# Editing a minibinder against a thiol-disulfide isomerase

The target is a thiol-disulfide isomerase from Bacteroidota.

Target sequence: MKVLLIALSCLWTFTTPVWETDFEKARQTAVNNHHLILLNFSGSDWCGPCIRLKNEFFNNTAFLTFADQQLVLLNADFPRSKKNQLSKEQQKRNDSLADKYNPEGHFPYTLLLDENGKVLKTWEGIPNTTPEGFVDQLKNTFHATGK

Starting binder: NELIEAAERVRKILREKGYSEEDDYVIRIVIELLELIEEYERSGENEETKEEVLRVARRARRYLRALGNDEAVEIIEEIIKVVEQ

Structure prediction before any mutation:
């Protein structure tokens, strides 16, 4: 009994944050949970710095812990290969986000938004800090909003 | 016509750089742009087709800027400027 219950508890607490792909859903979740939105523009299959950002920062344990508690993660991907193409509907959603938040077409480009879509902070490229330092910047911006 | 010729020049630039029309999404976006420009002109430049041309042209520009293809970016920017008028 105890061994089985302990095993279930460990499995239950082992989760990976979900990256949303729909801004309106992300915004509604952020309003409901009093979270901020982290929006990332990526070229997942051609952009080396984008891949490094994901692997070194967005997969970092400190980031994942903070994101699970305080962020809605929103990804706008622009893949290049035919096999990785998104649906036309998703392409249009990503185009609309880029027209508004990334008009210069930077990759990677990361923004912290409030629940109304107001830009609070931006990072062009790989943040010039450690993953933990990046999380500190997120925390500082979060505290500044009074959340 | 000027818009078609401009988009064909972008397609040619990409082919010369080795982009595969079967496998590379960027050159496929430019092909889609050509088709949308034809529809735009055939429709008498109606608002719905204009919006689609601009969306796809801006999408192409984002990829081309990120890839450093300044010559192609300049041509796409002229297409956008003409259509936005």
């Amino acid at each position: 009994m105890k061994v089985l219950l302990i095993a279930l508890s460990c499995l239950w607490t082992f989760t990976t944050p979900v990256w949303e792909t729909d801004f309106e859903k992300a915004r509604q979740t952020a309003v409901n949970n009093h979270h901020l939105i982290l929006l990332n523009f990526s070229g997942s299959d051609w952009c080396g710095p984008c891949i490094r950002l994901k692997n070194e920062f967005f997969n970092n344990t400190a980031f994942l812990t903070f994101a699970d508690q305080q962020l809605v993660l929103l990804n706008a991907d622009f893949p290049r290969s035919k096999k990785n193409q998104l649906s036309k509907e998703q392409q249009k959603r990503n185009d609309s986000l880029a027209d508004k938040y990334n008009p210069e077409g930077h990759f990677p480009y990361t923004l912290l938004l409030d629940e109304n879509g107001k830009v609070l902070k931006t990072w062009e490229g790989i943040p010039n800090t450690t993953p933990e330092g990046f999380v500190d910047q997120l925390k500082n911006t979060f505290h500044a909003t009074g959340k | 016509n000027e818009l078609i010729e401009a988009a064909e020049r972008v397609r040619k630039i990409l082919r010369e750089k080795g982009y595969s029309e079967e496998d590379d999404y960027v050159i496929r976006i430019v092909i889609e742009l050509l088709e949308l420009i034809e529809e735009y002109e055939r429709s008498g430049e109606n608002e719905e087709t204009k919006e689609e041309v601009l969306r796809v042209a801006r999408r192409a520009r984002r990829y081309l800027r990120a890839l450093g293809n300044d010559e192609a970016v300049e041509i796409i920017e002229e297409i956008i400027k003409v259509v936005e008028q």

Every structure and outcome here is computed, and none comes from a measurement.

## L67Y

Q: The binder's Leu67, on helix 3, rests against target Arg80. Briefly, what does L67Y do to binding?

A: It impairs predicted binding. Tyrosine adds a hydrogen bond to Arg80, but binder Val26 loses touch with that arginine, and binder Glu52 loses its salt bridge to target Lys92. The larger ring may unsettle its neighbours. The starting design remains the parent, on which the next candidate is built.

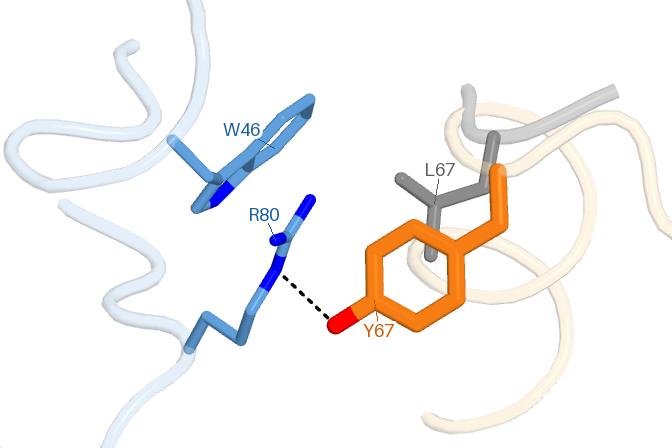
L67Y beside target Trp46 and Arg80, with the old side chain gray, the new one orange and target residues blue. Here and below, any dashes link polar atoms that lie close in one sampled model; the text counts only contacts that most of the models share.

## Y25F

Q: Binder Tyr25, on helix 2, touches target Arg80 and Gln85 and hydrogen-bonds to target Gln91. Does Y25F leave binding unchanged?

A: No, predicted binding goes down. Phenylalanine still meets Arg80 and Gln85 but cannot bond to Gln91. Perhaps a rigid ring fits less well here without a hydroxyl to anchor it.

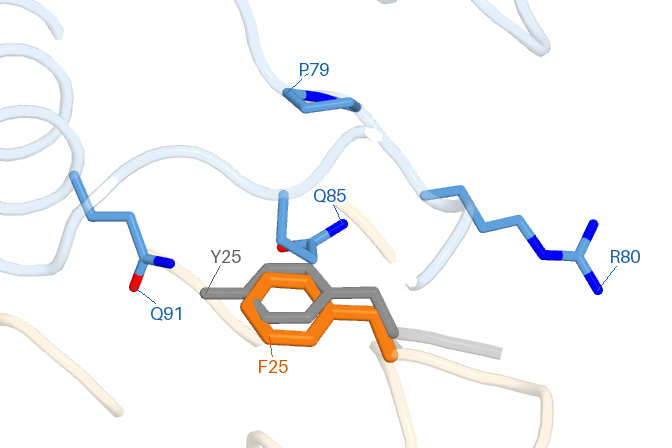
Y25F with target Pro79, Arg80, Gln85 and Gln91.

## R28I/R61L

Q: Binder Arg28, on helix 2, sits near the positive charge of target Lys82, while binder Arg61, on helix 3, has no lasting target contact. True or false: R28I/R61L would boost affinity.

A: True, predicted affinity goes up, and this candidate becomes the parent. Ile28 lies against Lys82, Leu61 finds no steady partner, and binder Tyr63 gains contact with target Trp46. Trading charge repulsion for packing is a plausible reason, though neither edit is tested alone.

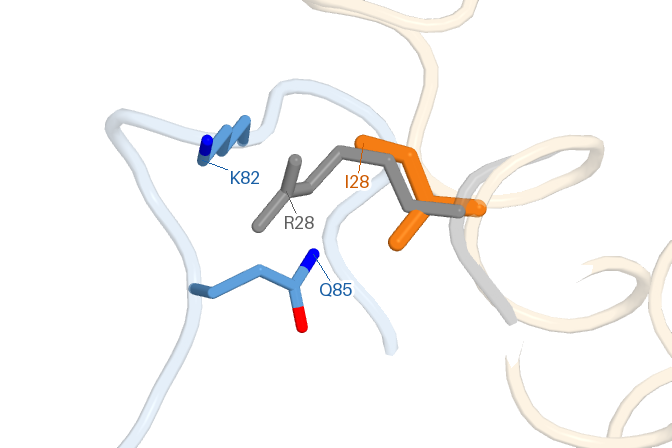
R28I with target Lys82 and Gln85.

## E16R

Q: Binder Glu16, on helix 1, has no regular partner on the target. Is binding better after E16R, or not?

A: Not better; it is predicted to stay about level. Arginine makes no steady contact either, which probably explains why reversing the charge matters so little. The parent keeps Glu16.

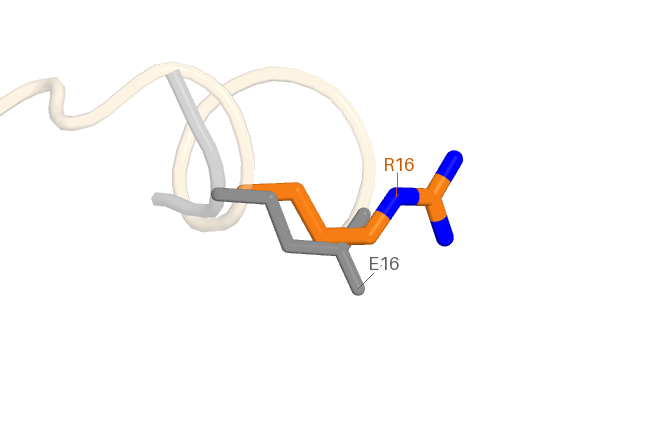
E16R, with no target residue near enough to draw.

## D23S

Q: Binder Asp23, in a loop, forms a backbone-to-backbone hydrogen bond with target Lys82. Would D23S be a gain or a loss?

A: A large predicted loss. The backbone bond survives, but binder Asp24 and Val26 stop packing against target Arg80, and binder Tyr63 leaves target Trp46. The negative charge may help position this loop beside a positive stretch of the target.

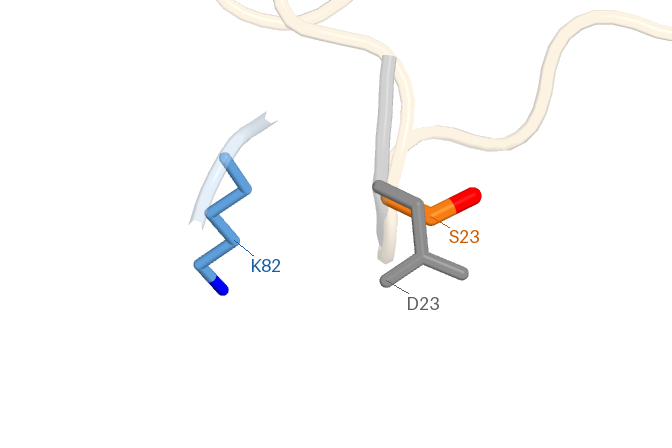
D23S with target Lys82.

## I28E/R59H

Q: Binder Ile28 touches target Lys82. Binder Arg59, on helix 3, hydrogen-bonds to target Gln91 and forms a salt bridge with target Asp95. Should we expect I28E/R59H to boost binding?

A: No, expect a decline. Glu28 gains a salt bridge to Lys82, while His59 hydrogen-bonds to Asp95 but gives up the salt bridge and the Gln91 contacts. Those losses may outweigh the new pairing, although the two effects cannot be separated.

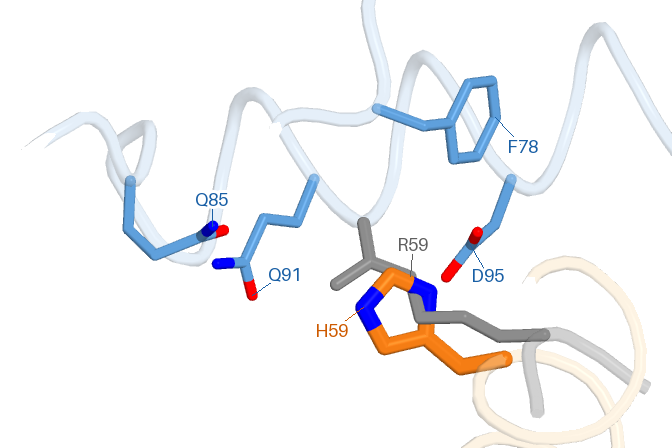
R59H with target Phe78, Gln85, Gln91 and Asp95.

## R59E

Q: The parent still has Arg59, engaging target Gln91 and Asp95. In brief, how does R59E affect binding?

A: It severely impairs predicted binding, and the binder can no longer be placed reliably on the target. A likely cause is that glutamate brings a negative charge toward Asp95, turning attraction into repulsion.

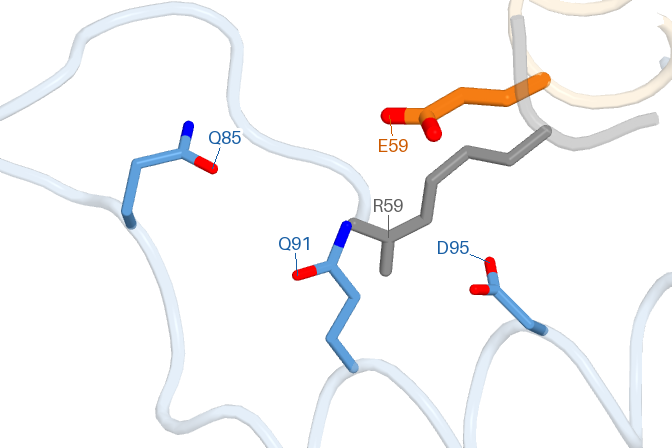
R59E with target Gln85, Gln91 and Asp95.

## D24R/A66V

Q: Asp24, in the binder's loop, forms a salt bridge with target Arg80. Binder Ala66, on helix 3, nestles against target Trp46 and Phe107. Does D24R/A66V leave binding unchanged?

A: No, computed binding falls sharply. Val66 keeps both aromatic partners, but Arg24 holds no steady contact. Although binder Asp23 takes over the salt bridge, backbone bonds to target Arg80 and Lys82 disappear. Repulsion from Arg80 may be rearranging the loop, but valine's extra bulk could contribute too.

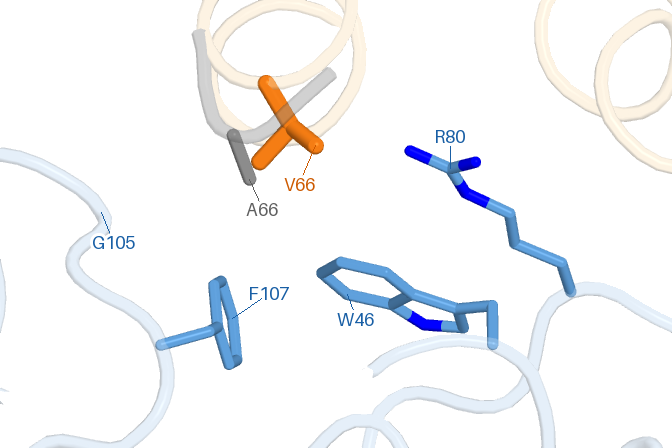
A66V with target Trp46, Arg80, Gly105 and Phe107.

## D24R/Y25D

Q: Binder Asp24 pairs with target Arg80, while binder Tyr25 contacts target Arg80, Gln85 and Gln91. True or false: D24R/Y25D would raise affinity.

A: False; predicted affinity drops steeply, and no trustworthy arrangement of the complex emerges. Reversing a charge and removing a large packing surface probably weaken the grip around Arg80, with each edit's share unknown.

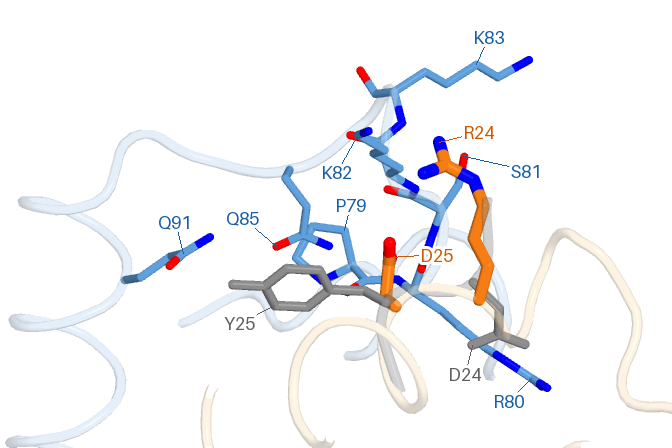
D24R/Y25D laid onto the parent's pose, with target residues including Arg80, Lys82, Gln85 and Gln91.

## D23N/R59Q

Q: Binder Asp23 bonds through its backbone to target Lys82, and binder Arg59 holds target Gln91 and Asp95. Is binding better after D23N/R59Q, or not?

A: It is predicted to be far worse, with the binder's position left uncertain. Both edits replace a charge with a neutral amide, which can hydrogen-bond but cannot form a salt bridge. Charge seems to matter at one or both sites.

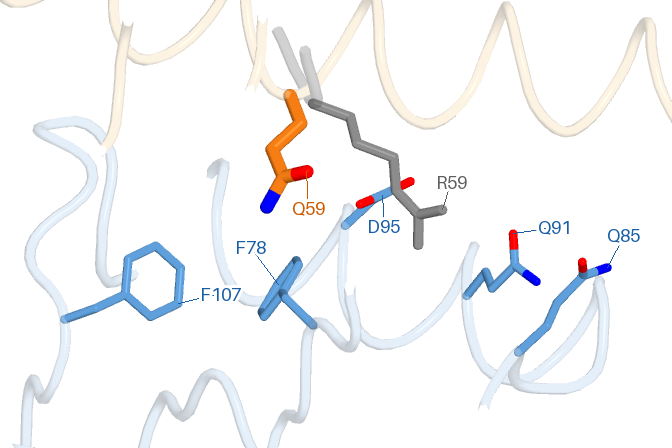
R59Q with target Phe78, Gln85, Gln91, Asp95 and Phe107.

## I28A/R65E

Q: Binder Ile28 leans on target Lys82. Binder Arg65, on helix 3, bonds to the backbone of target Pro103 and pairs with target Glu104. Would I28A/R65E be a gain or a loss?

A: A heavy predicted loss, leaving no dependable contacts to inspect. Glu65 may repel Glu104, and alanine offers Lys82 less surface, so either edit could be responsible.

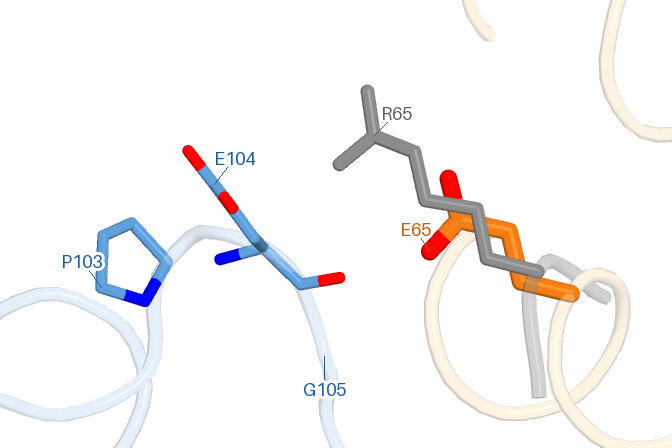
R65E with target Pro103, Glu104 and Gly105.

## Y63M

Q: Binder Tyr63, on helix 3, touches target Trp46, Phe78 and Pro79 and hydrogen-bonds to the backbone of the latter two. Should we expect Y63M to boost binding?

A: Yes, a boost is predicted, and Y63M joins the parent. Methionine gives up those hydrogen bonds and settles against target Phe78 and Arg80, while binder Arg65 gains a bond to the backbone of target Glu104. A flexible nonpolar chain may fit this surface better than a stiff ring.

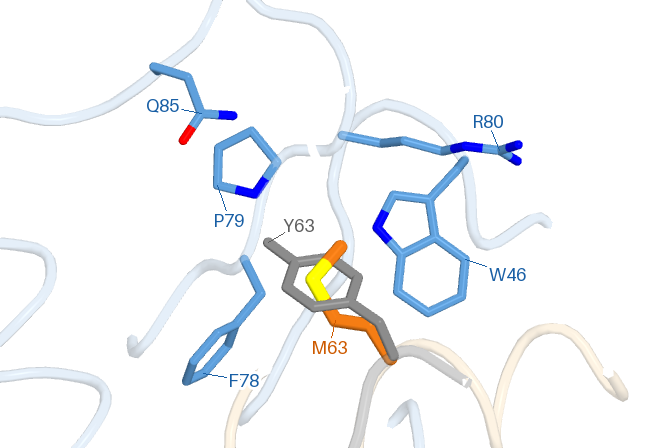
Y63M with target Trp46, Phe78, Pro79, Arg80 and Gln85.

## D23E

Q: Binder Asp23 still shares a backbone hydrogen bond with target Lys82. Briefly, what does D23E mean for binding?

A: Essentially no predicted effect, so the parent keeps Asp23. The backbone bond persists, as it does with serine. Since glutamate is tolerated and serine is not, negative charge probably matters more here than exact length.

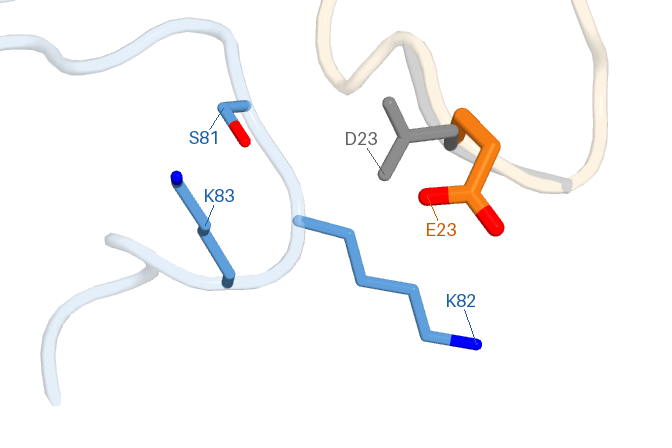
D23E with target Ser81, Lys82 and Lys83.

## R62M

Q: Binder Arg62, on helix 3, forms salt bridges with target Asp95 and Asp99 and touches target Ala98 and Gly105. Does R62M leave binding unchanged?

A: No, modelled binding goes far down. Methionine keeps the packing and adds target Phe78 and Phe107, but both salt bridges vanish and binder Met63 loses Phe78. Extra nonpolar contact apparently cannot replace the charge pairing.

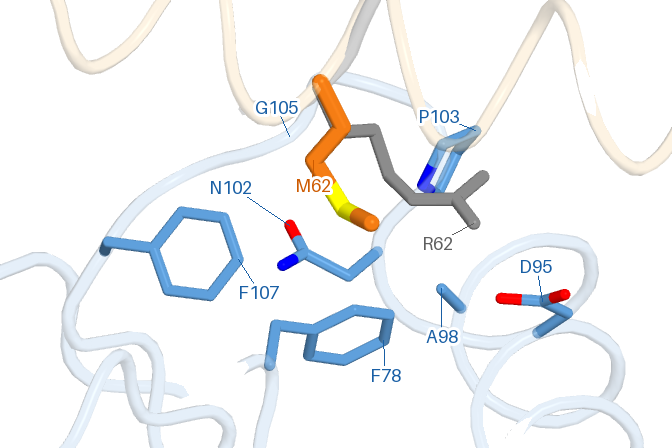
R62M with target residues including Phe78, Asp95, Ala98, Gly105 and Phe107.

## L67P

Q: In the parent, Leu67 lies against target Trp46 and Arg80. True or false: L67P would increase affinity.

A: False; predicted affinity is much lower. Proline holds neither partner, and binder Asp24 loses its salt bridge to Arg80. Lacking a backbone amide hydrogen, proline may distort this part of helix 3 as well as removing leucine's packing.

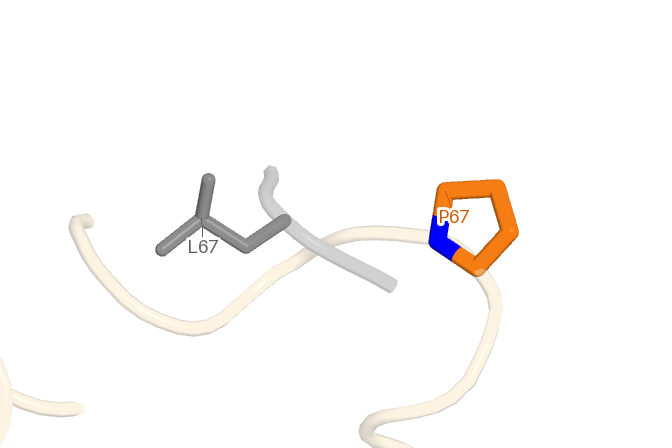
L67P, with the old binder laid onto the new pose and no target residue near enough to draw.

## Y25M

Q: Binder Tyr25 now touches target Arg80, Gln85 and Gln91, hydrogen-bonding to Gln91 and, backbone to backbone, to Arg80. Is binding better after Y25M, or not?

A: Better, yes, by prediction, and this candidate becomes the parent. Met25 keeps the backbone bond and fits against target Arg80, Lys82 and Gln85. Like phenylalanine it loses the Gln91 bond, so that bond is not essential. Methionine may compensate by bending to meet Lys82.

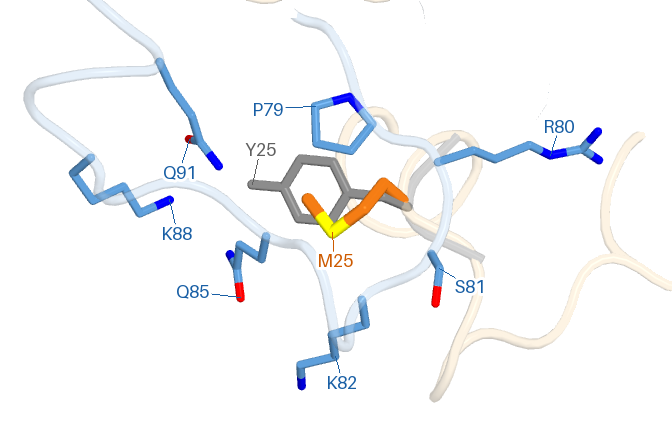
Y25M with target residues including Arg80, Lys82, Gln85 and Gln91.

## R55W

Q: Binder Arg55, on helix 3, lies against the like-charged target Lys92 and forms a salt bridge with target Asp95. Would R55W be a gain or a loss?

A: A large computed loss, so Arg55 stays. Tryptophan touches target Asp95 and Ser96 without a salt bridge, and binder Arg59 and Met63 both lose target Phe78. The missing charge and added bulk probably cost more than relieving the repulsion saves.

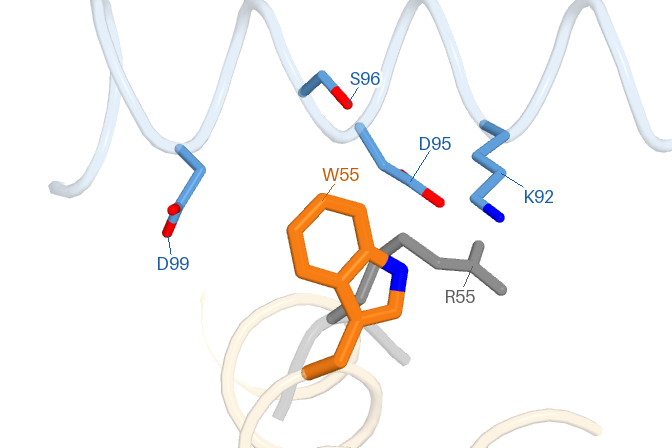
R55W with target Lys92, Asp95, Ser96 and Asp99.

## Y25M/R28I/R61L/Y63M

The best design overall carries Y25M/R28I/R61L/Y63M. It is predicted to bind far better than the start, with a confidently modelled interface.

Final binder: NELIEAAERVRKILREKGYSEEDDMVIIIVIELLELIEEYERSGENEETKEEVLRVARRALRMLRALGNDEAVEIIEEIIKVVEQ

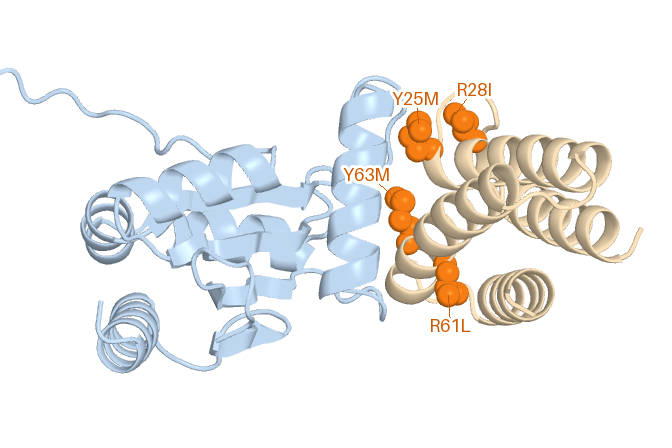
The final complex, with the target pale blue, the binder pale orange and side chains that differ from the start as orange spheres.

## What this target wants

The predictions favor arginine along binder helix 3: Arg55, Arg59 and Arg62 around target Asp95, with Arg62 also reaching target Asp99. Binder Arg65 pairs with target Glu104, though it is never edited alone. In the binder's loop they favor acidic residues at 23 and 24, beside target Arg80 and Lys82.

For packing, they favor flexible nonpolar methionine at binder positions 25 and 63, against the target's stretch from Phe78 to Gln85. Binder Val26, Ala66 and Leu67 extend that surface over target Arg80, Trp46 and Phe107. Binder Ile28 appears to suit target Lys82, although its gain comes together with R61L.

The predictions argue against neutralizing or reversing the paired charges, placing proline or tyrosine at binder position 67, and using phenylalanine at 25. An added contact is not enough to recommend an edit if it costs a salt bridge or dislodges its neighbours.